# Designing a minibinder for a CGGC domain

The surface this binder covers centres on a strand of the target, flanked by helices that offer hydrophobic patches and several positive charges. The target is a CGGC domain-containing protein from Methanosarcinaceae, and the 88-residue minibinder lays two helices against it. Every structure and binding effect described here is a computational prediction, not a measurement.

Target: MSQETQSPISGQISEKPLKIALVRCHIVAEVCPGIGCFKAFNNKTVAFSNYNDSAELIAAFTCGGCSGRRVHRLCKSVQKFGADVVHLSSCMCKDMDGYSRCPHIDSIKKMIEDLGLFVVEGTHH

Starting binder: GEEEEEDEEEEEELFRIMAEELKRTVRGMLRYAKKIAEKNGEDSEQVKEIRAVLRNFIRSMLKTFKEYFSPEQYREAVREVREILRAN

The two are predicted to dock like this:
């Protein structure tokens, strides 16, 4: 069992900009362009409130469909891009208009954490 | 060799996936901005916010394409985004 590591967010006062990736629900993305998520990042609100202005959004993509198989592949790629934190969108973590909370959210989070990436559940809610 | 060809195909597929996500998001934000502009006016604070979000998103994503994909792939992504913006 690995030692619990300190969140990259708490280390933000270091000199290096944090690199953020965002995962959104594939189904929700068919009808929602993600404005709330991206606005929250730009304004550093809600789930992004502990970042300073140097933090960079380096990738944004969807889970690719139910079961989330694409998530592992894409997160390996953003890890190579140097991502420090992966945010799972609020639409995946909570009930949304037209779709319930993602039933695979816990396995998706574990899959990303098993790669060694720090996961935050949430964006603009 | 076969391993090199598989790696190149995998990198090209990754580019396609990320480029399609970029284009889908840009198109979606533009459609949303148009809807809000029709409701609140082109000069409304809401439209200004959406356009700022869109600009920052495009800048951030294209920076990633420039850093992690080939120059040819980067130029393709830039061209596709410009075409979407021009058409809207």
């Amino acid at each position: 069992m690995s030692q619990e590591t300190q969140s990259p967010i708490s280390g933000q006062i270091s000199e290096k900009p944090l690199k953020i990736a965002l995962v959104r629900c594939h189904i929700v993305a068919e009808v929602c362009p993600g404005i709330g998520c991206f606005k929250a990042f730009n304004n550093k609100t809600v789930a992004f409130s502990n970042y300073n202005d140097s933090a960079e959004l380096i990738a944004a993509f969807t889970c690719g469909g139910c079961s989330g198989r694409r998530v592992h592949r894409l997160c390996k790629s953003v890890q190579k891009f140097g991502a420090d934190v992966v945010h799972l969108s609020s639409c995946m973590c909570k009930d949304m208009d037209g779709y319930s909370r993602c039933p695979h959210i816990d396995s998706i989070k574990k899959m990303i954490e098993d790669l060694g990436l720090f996961v935050v559940e949430g964006t603009h809610h | 060799g076969e391993e090199e060809e598989e790696d190149e195909e995998e990198e090209e597929e990754l580019f396609r996936i990320m480029a399609e996500e970029l284009k889908r998001t840009v198109r979606g934000m533009l459609r949303y901005a148009k809807k809000i502009a029709e409701k609140n006016g082109e000069d409304s604070e809401q439209v200004k916010e959406i356009r700022a979000v869109l600009r920052n998103f495009i800048r951030s994503m294209l920076k990633t394409f420039k850093e992690y994909f080939s120059p040819e792939q980067y130029r393709e992504a830039v061209r596709e985004v410009r075409e979407i913006l021009r058409a809207n």

Each variant is built on and compared with the template, the best design so far.

## The central strand and the edge of the site

With E21R and S60Q, the predicted complex seems far more loosely bound. In the template, binder Glu21 lies against target Phe61 and hydrogen-bonds to Thr62, while binder Ser60 only grazes the target. The variant has no reliable docked arrangement, so its contacts cannot explain the result.

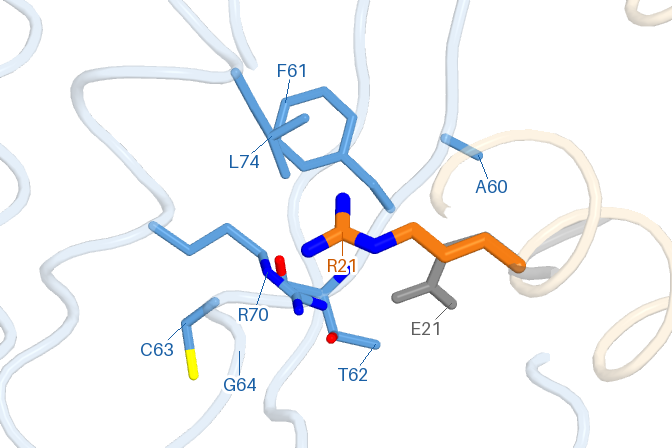
E21R, overlaid on the earlier design's pose near target Phe61, Thr62 and Arg70, with the old side chain gray, the new one orange and target residues blue. These views use one predicted model apiece and draw its polar contacts as dashes; a bond that most other predictions lack is treated as absent in the text.

Following E21L, M29I and V53Y, the binder is expected to bind much less tightly. Its Leu21 still covers the target strand but cannot hydrogen-bond to Thr62. Binder Ile29 and Tyr53 find other contacts, yet both leave target Phe38. Either loss could matter.

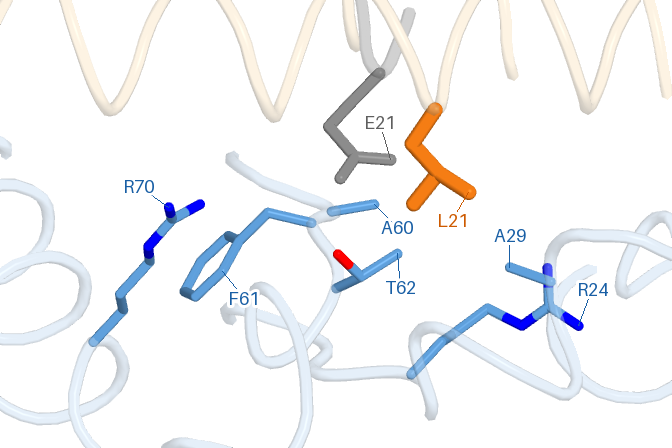
E21L beside target Ala60, Phe61 and Thr62.

The E20G and Y68N substitutions enhance predicted affinity. Binder position 20 has no lasting contact before or after, and Asn68 stays against target Phe81 while giving up the tyrosine's backbone hydrogen bond. Elsewhere, binder Glu21 gains a salt bridge to target Arg70, and binder Glu10 a backbone hydrogen bond to Arg73. The benefit may therefore be indirect. Both changes enter the template.

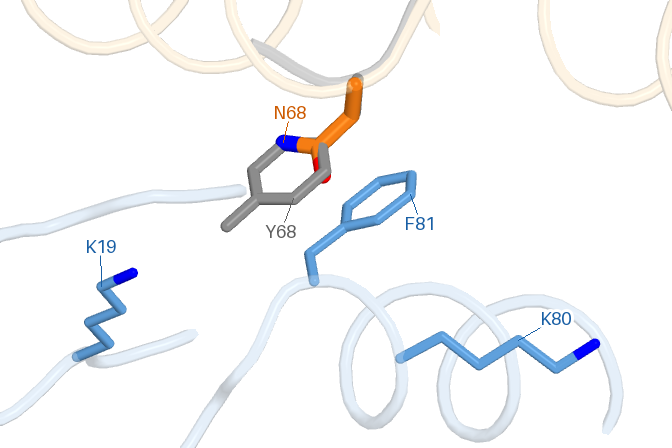
Y68N near target Lys80 and Phe81.

If L14E, E21K and I50V were made, binding would probably be severely compromised. Binder Lys21 keeps a hydrogen bond to target Thr62 but loses the one to its backbone, and replaces the partner of Arg70 with a like charge. Binder Glu14 loses the leucine's packing on target Ser77, while position 50 remains marginal. Charge reversal is a plausible cause.

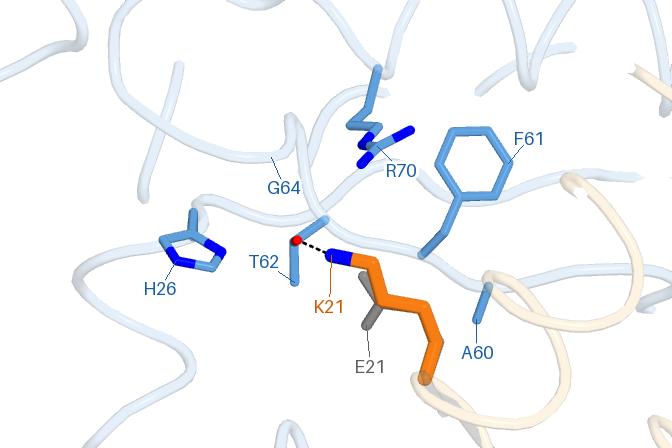
E21K near target Phe61, Thr62 and Arg70.

## The flanking helices

E13R, K34R and V53I leave an equally good binder, by prediction. Its Arg13 loses the salt bridge to target Arg73, but its Glu10 forms one instead, perhaps compensating. Binder Ile53 trades target Phe38 for Ile35, and position 34 stays out of contact. The template is unchanged.

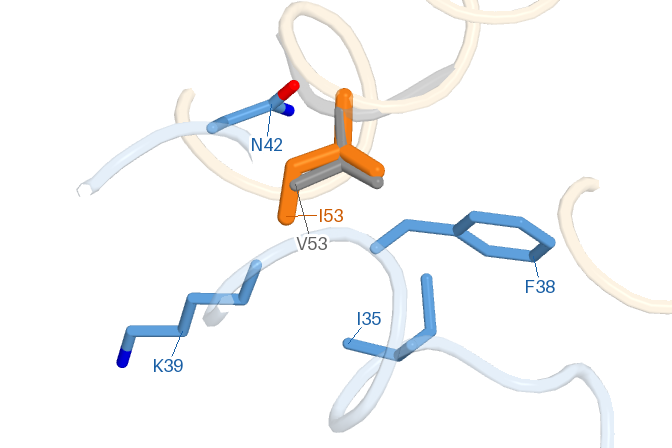
V53I among target Ile35, Phe38 and Lys39.

With F57V and F69M, the modelled complex seems more loosely bound. The new side chains keep the same target partners, Phe38 and Phe81 respectively, though binder Glu10 loses its bond to target Arg73. Aromatic rings may cover these partners better than aliphatic groups do.

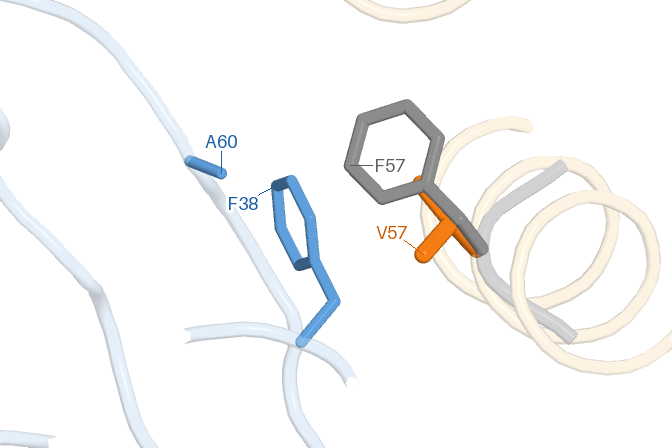
F57V beside target Phe38 and Ala60.

Following E10S, M29V and K63F, the binder is predicted to bind about as tightly as the template. Its Ser10 adds a hydrogen bond to target Arg73, while its Val29 keeps Ile35 but no longer reaches Phe38. The salt bridges from binder positions 63 and 21, to target Glu56 and Arg70, both disappear, so neither looks indispensable. These changes are not kept.

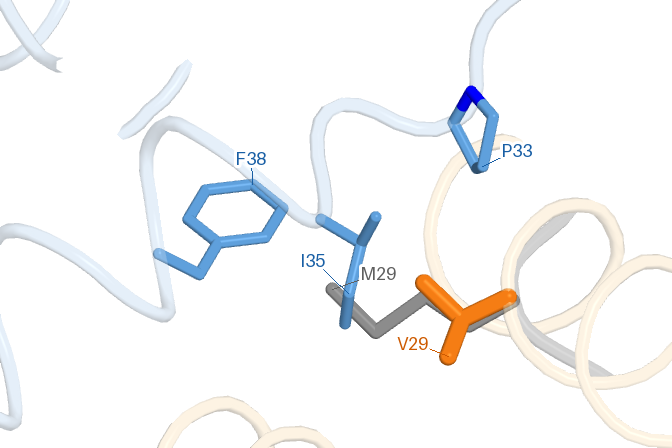
M29V near target Pro33, Ile35 and Phe38.

## The strand and its neighbours

The R24F, V53I and K66R substitutions raise predicted affinity. Binder Arg24 sits close to the like-charged target Arg70; phenylalanine removes that charge and nestles against target His26, Ala29, Glu30 and Thr62. Binder Ile53 again reaches target Ile35, and position 66 remains out of contact. Since V53I also appears in a neutral variant, R24F is the likeliest contributor, although it is not isolated. All three join the template.

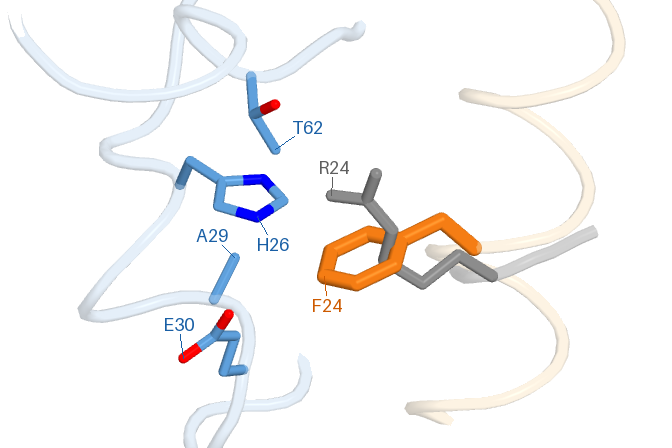
R24F with target His26, Ala29, Glu30 and Thr62.

If E21Q, M61A and N68H were made, binding would probably suffer. Binder Gln21 keeps the hydrogen bond to the backbone of target Thr62 but loses the other one and the Arg70 salt bridge. Binder Ala61 is too short to follow methionine onto target Leu57, Ile58 and Ala59, while binder His68 still meets Phe81. Lost polar bonds and lost packing may both count.

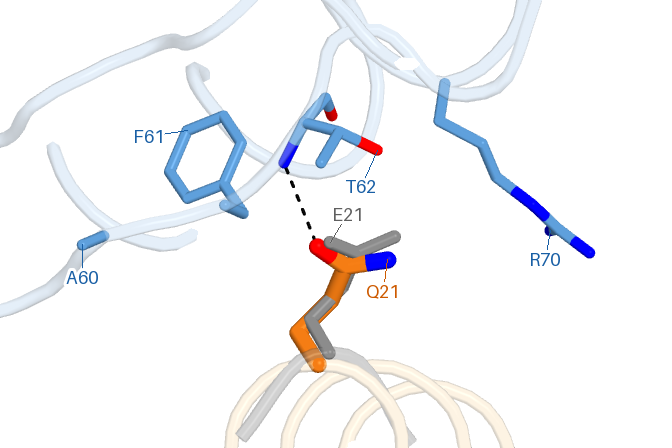
E21Q beside target Phe61, Thr62 and Arg70.

L14F, E49R and F57I leave a much weaker binder in the prediction. Its Phe14 adds contacts with target Leu74 and Phe81, but its Met18 loses Phe81, possibly through crowding. Binder Arg49 forfeits the salt bridge to target Lys39, and binder Ile57 falls short of Ala60. Extra contacts at one position do not ensure a better interface.

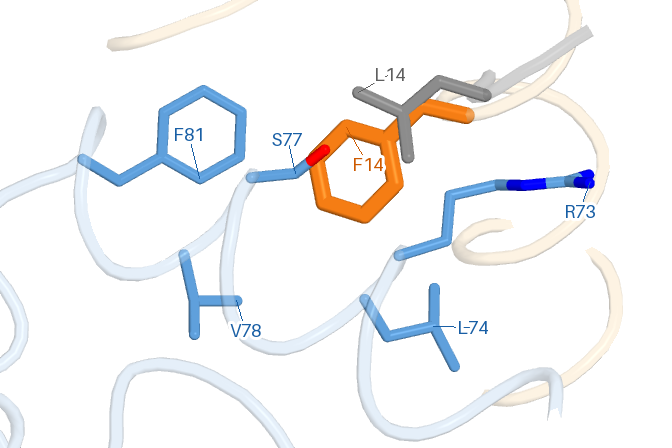
L14F against target Leu74, Ser77 and Phe81.

With E21R and R31L, the computed complex seems far more loosely bound. Binder Arg21 retains only target Phe61, losing the bonds to Thr62 and Arg70. Binder position 31 goes from brushing target Glu30 to no lasting contact, so the reversed charge at 21 is the stronger suspect.

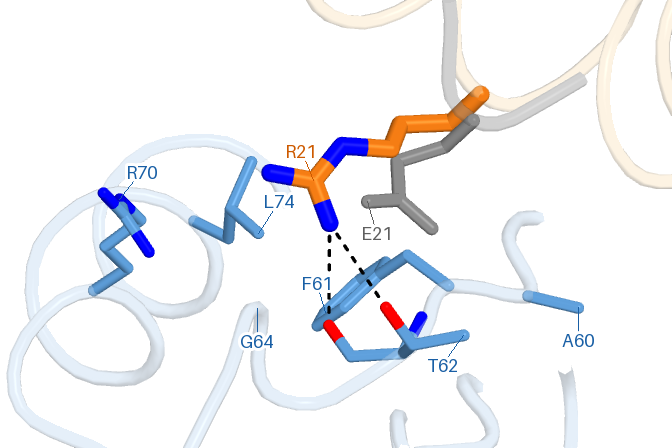
E21R near target Phe61, Thr62 and Arg70.

## The hydrophobic patches and their polar borders

Following T25W, Y32L and N68M, the binder is expected to bind much less tightly. Its Thr25 touches only target Phe38, whereas tryptophan also spreads over target Arg24 and the strand from Ala60 to Thr62. However, binder Leu32 loses target Ile35, and although binder Met68 keeps Phe81, its Met18 and Phe69 lose it. The bulky ring may shift the binder's seating.

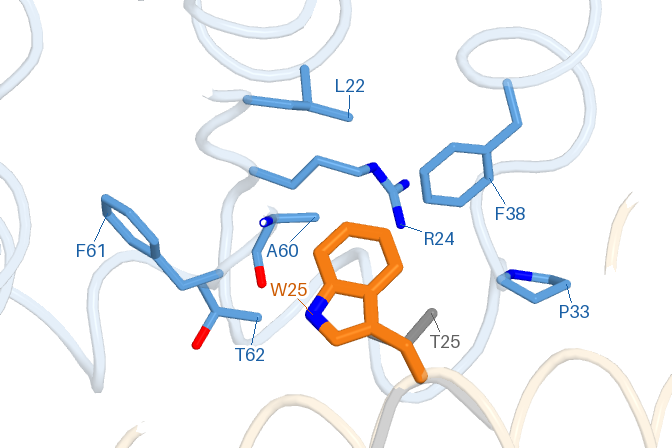
T25W among target Arg24, Phe38, Ala60, Phe61 and Thr62.

The F24M and M29K substitutions sharply reduce predicted affinity. Binder Met24 only skims the patch that phenylalanine covers. Binder Lys29 still lies on target Ile35 and Phe38, but brings a charge to hydrophobic groups, which is probably costly.

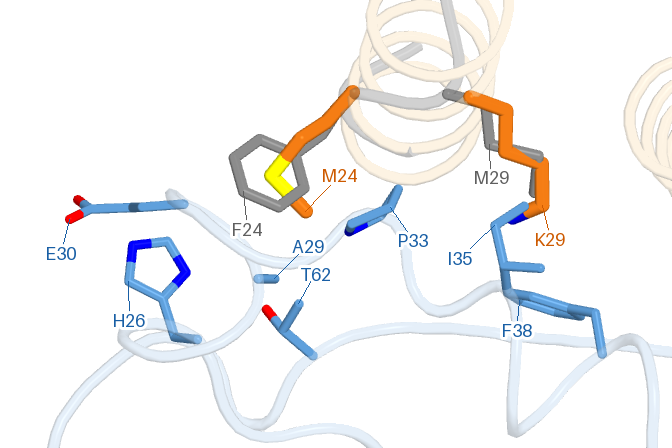
M29K and F24M near target His26, Ala29, Ile35, Phe38 and Thr62.

If E21W, K63W and T64V were made, binding would probably be badly impaired. Binder Trp21 loses the glutamate's polar bonds and reaches target His26, which binder Phe24 gives up along with Glu30. Binder Trp63 loses the salt bridge to target Glu56, and binder Val64 lacks the hydroxyl that bonds to the backbone of Ile58. Packing seems a poor replacement for these bonds.

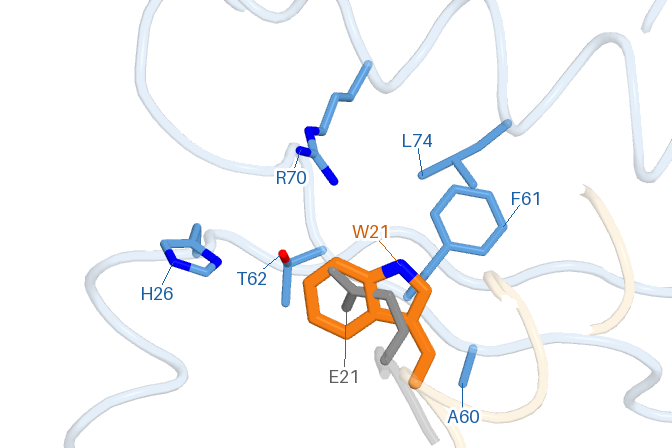
E21W beside target His26, Phe61, Thr62 and Arg70.

M18L, E45P and K48R leave a binder predicted to be about as good. Its Leu18 keeps target Phe81 and adds Leu74, preserving hydrophobic cover, while positions 45 and 48 stay clear of the target. The template stands.

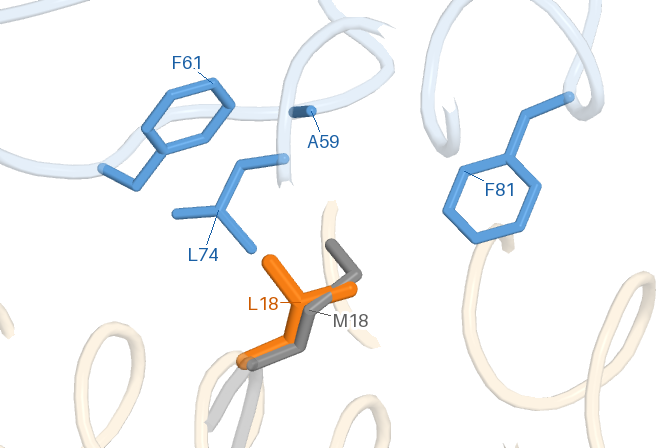
M18L near target Leu74 and Phe81.

With E21Y and E49D, the modelled complex seems more loosely bound. Binder Tyr21 hydrogen-bonds to target Arg24 but gives up the bonds to Thr62 and Arg70, and binder Phe24 loses most of its patch. Binder Asp49 keeps the negative charge, yet appears too short to pair with target Lys39.

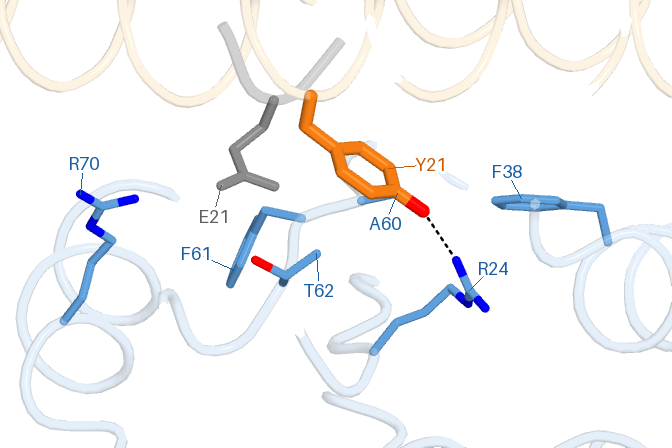
E21Y near target Arg24, Phe61, Thr62 and Arg70.

## The whole interface

The best design carries E20G, R24F, V53I, K66R and Y68N. It has a confidently modelled interface and is predicted to bind far better than the starting binder.

Final binder: GEEEEEDEEEEEELFRIMAGELKFTVRGMLRYAKKIAEKNGEDSEQVKEIRAILRNFIRSMLKTFRENFSPEQYREAVREVREILRAN

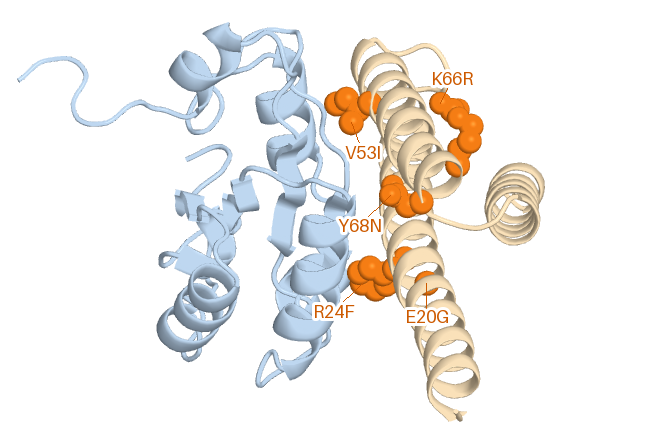
The final complex, with the target pale blue, the binder pale orange and side chains that differ from the start as orange spheres.

Because the changes come in groups, preferences at single positions are inferences. The predictions most consistently favor glutamate at binder position 21, bonding to target Thr62 beside Arg70: every variant that replaces it fares worse. Nearby, they favor phenylalanine at 24, covering target His26, Ala29 and Glu30.

Around this centre, they favor binder Phe57 against target Phe38, Met61 along the strand, methionine or leucine at 18, and an uncharged hydrophobic side chain at 29. At the borders, they favor the reach of binder Glu49 to target Lys39 and the hydroxyl of binder Thr64, while binder positions 10, 13 and 63 appear more tolerant. The things to avoid are positive charge facing target Arg70, smaller side chains at binder positions 57 and 61, and large rings at 14, 21 or 25, whose new contacts come with losses elsewhere.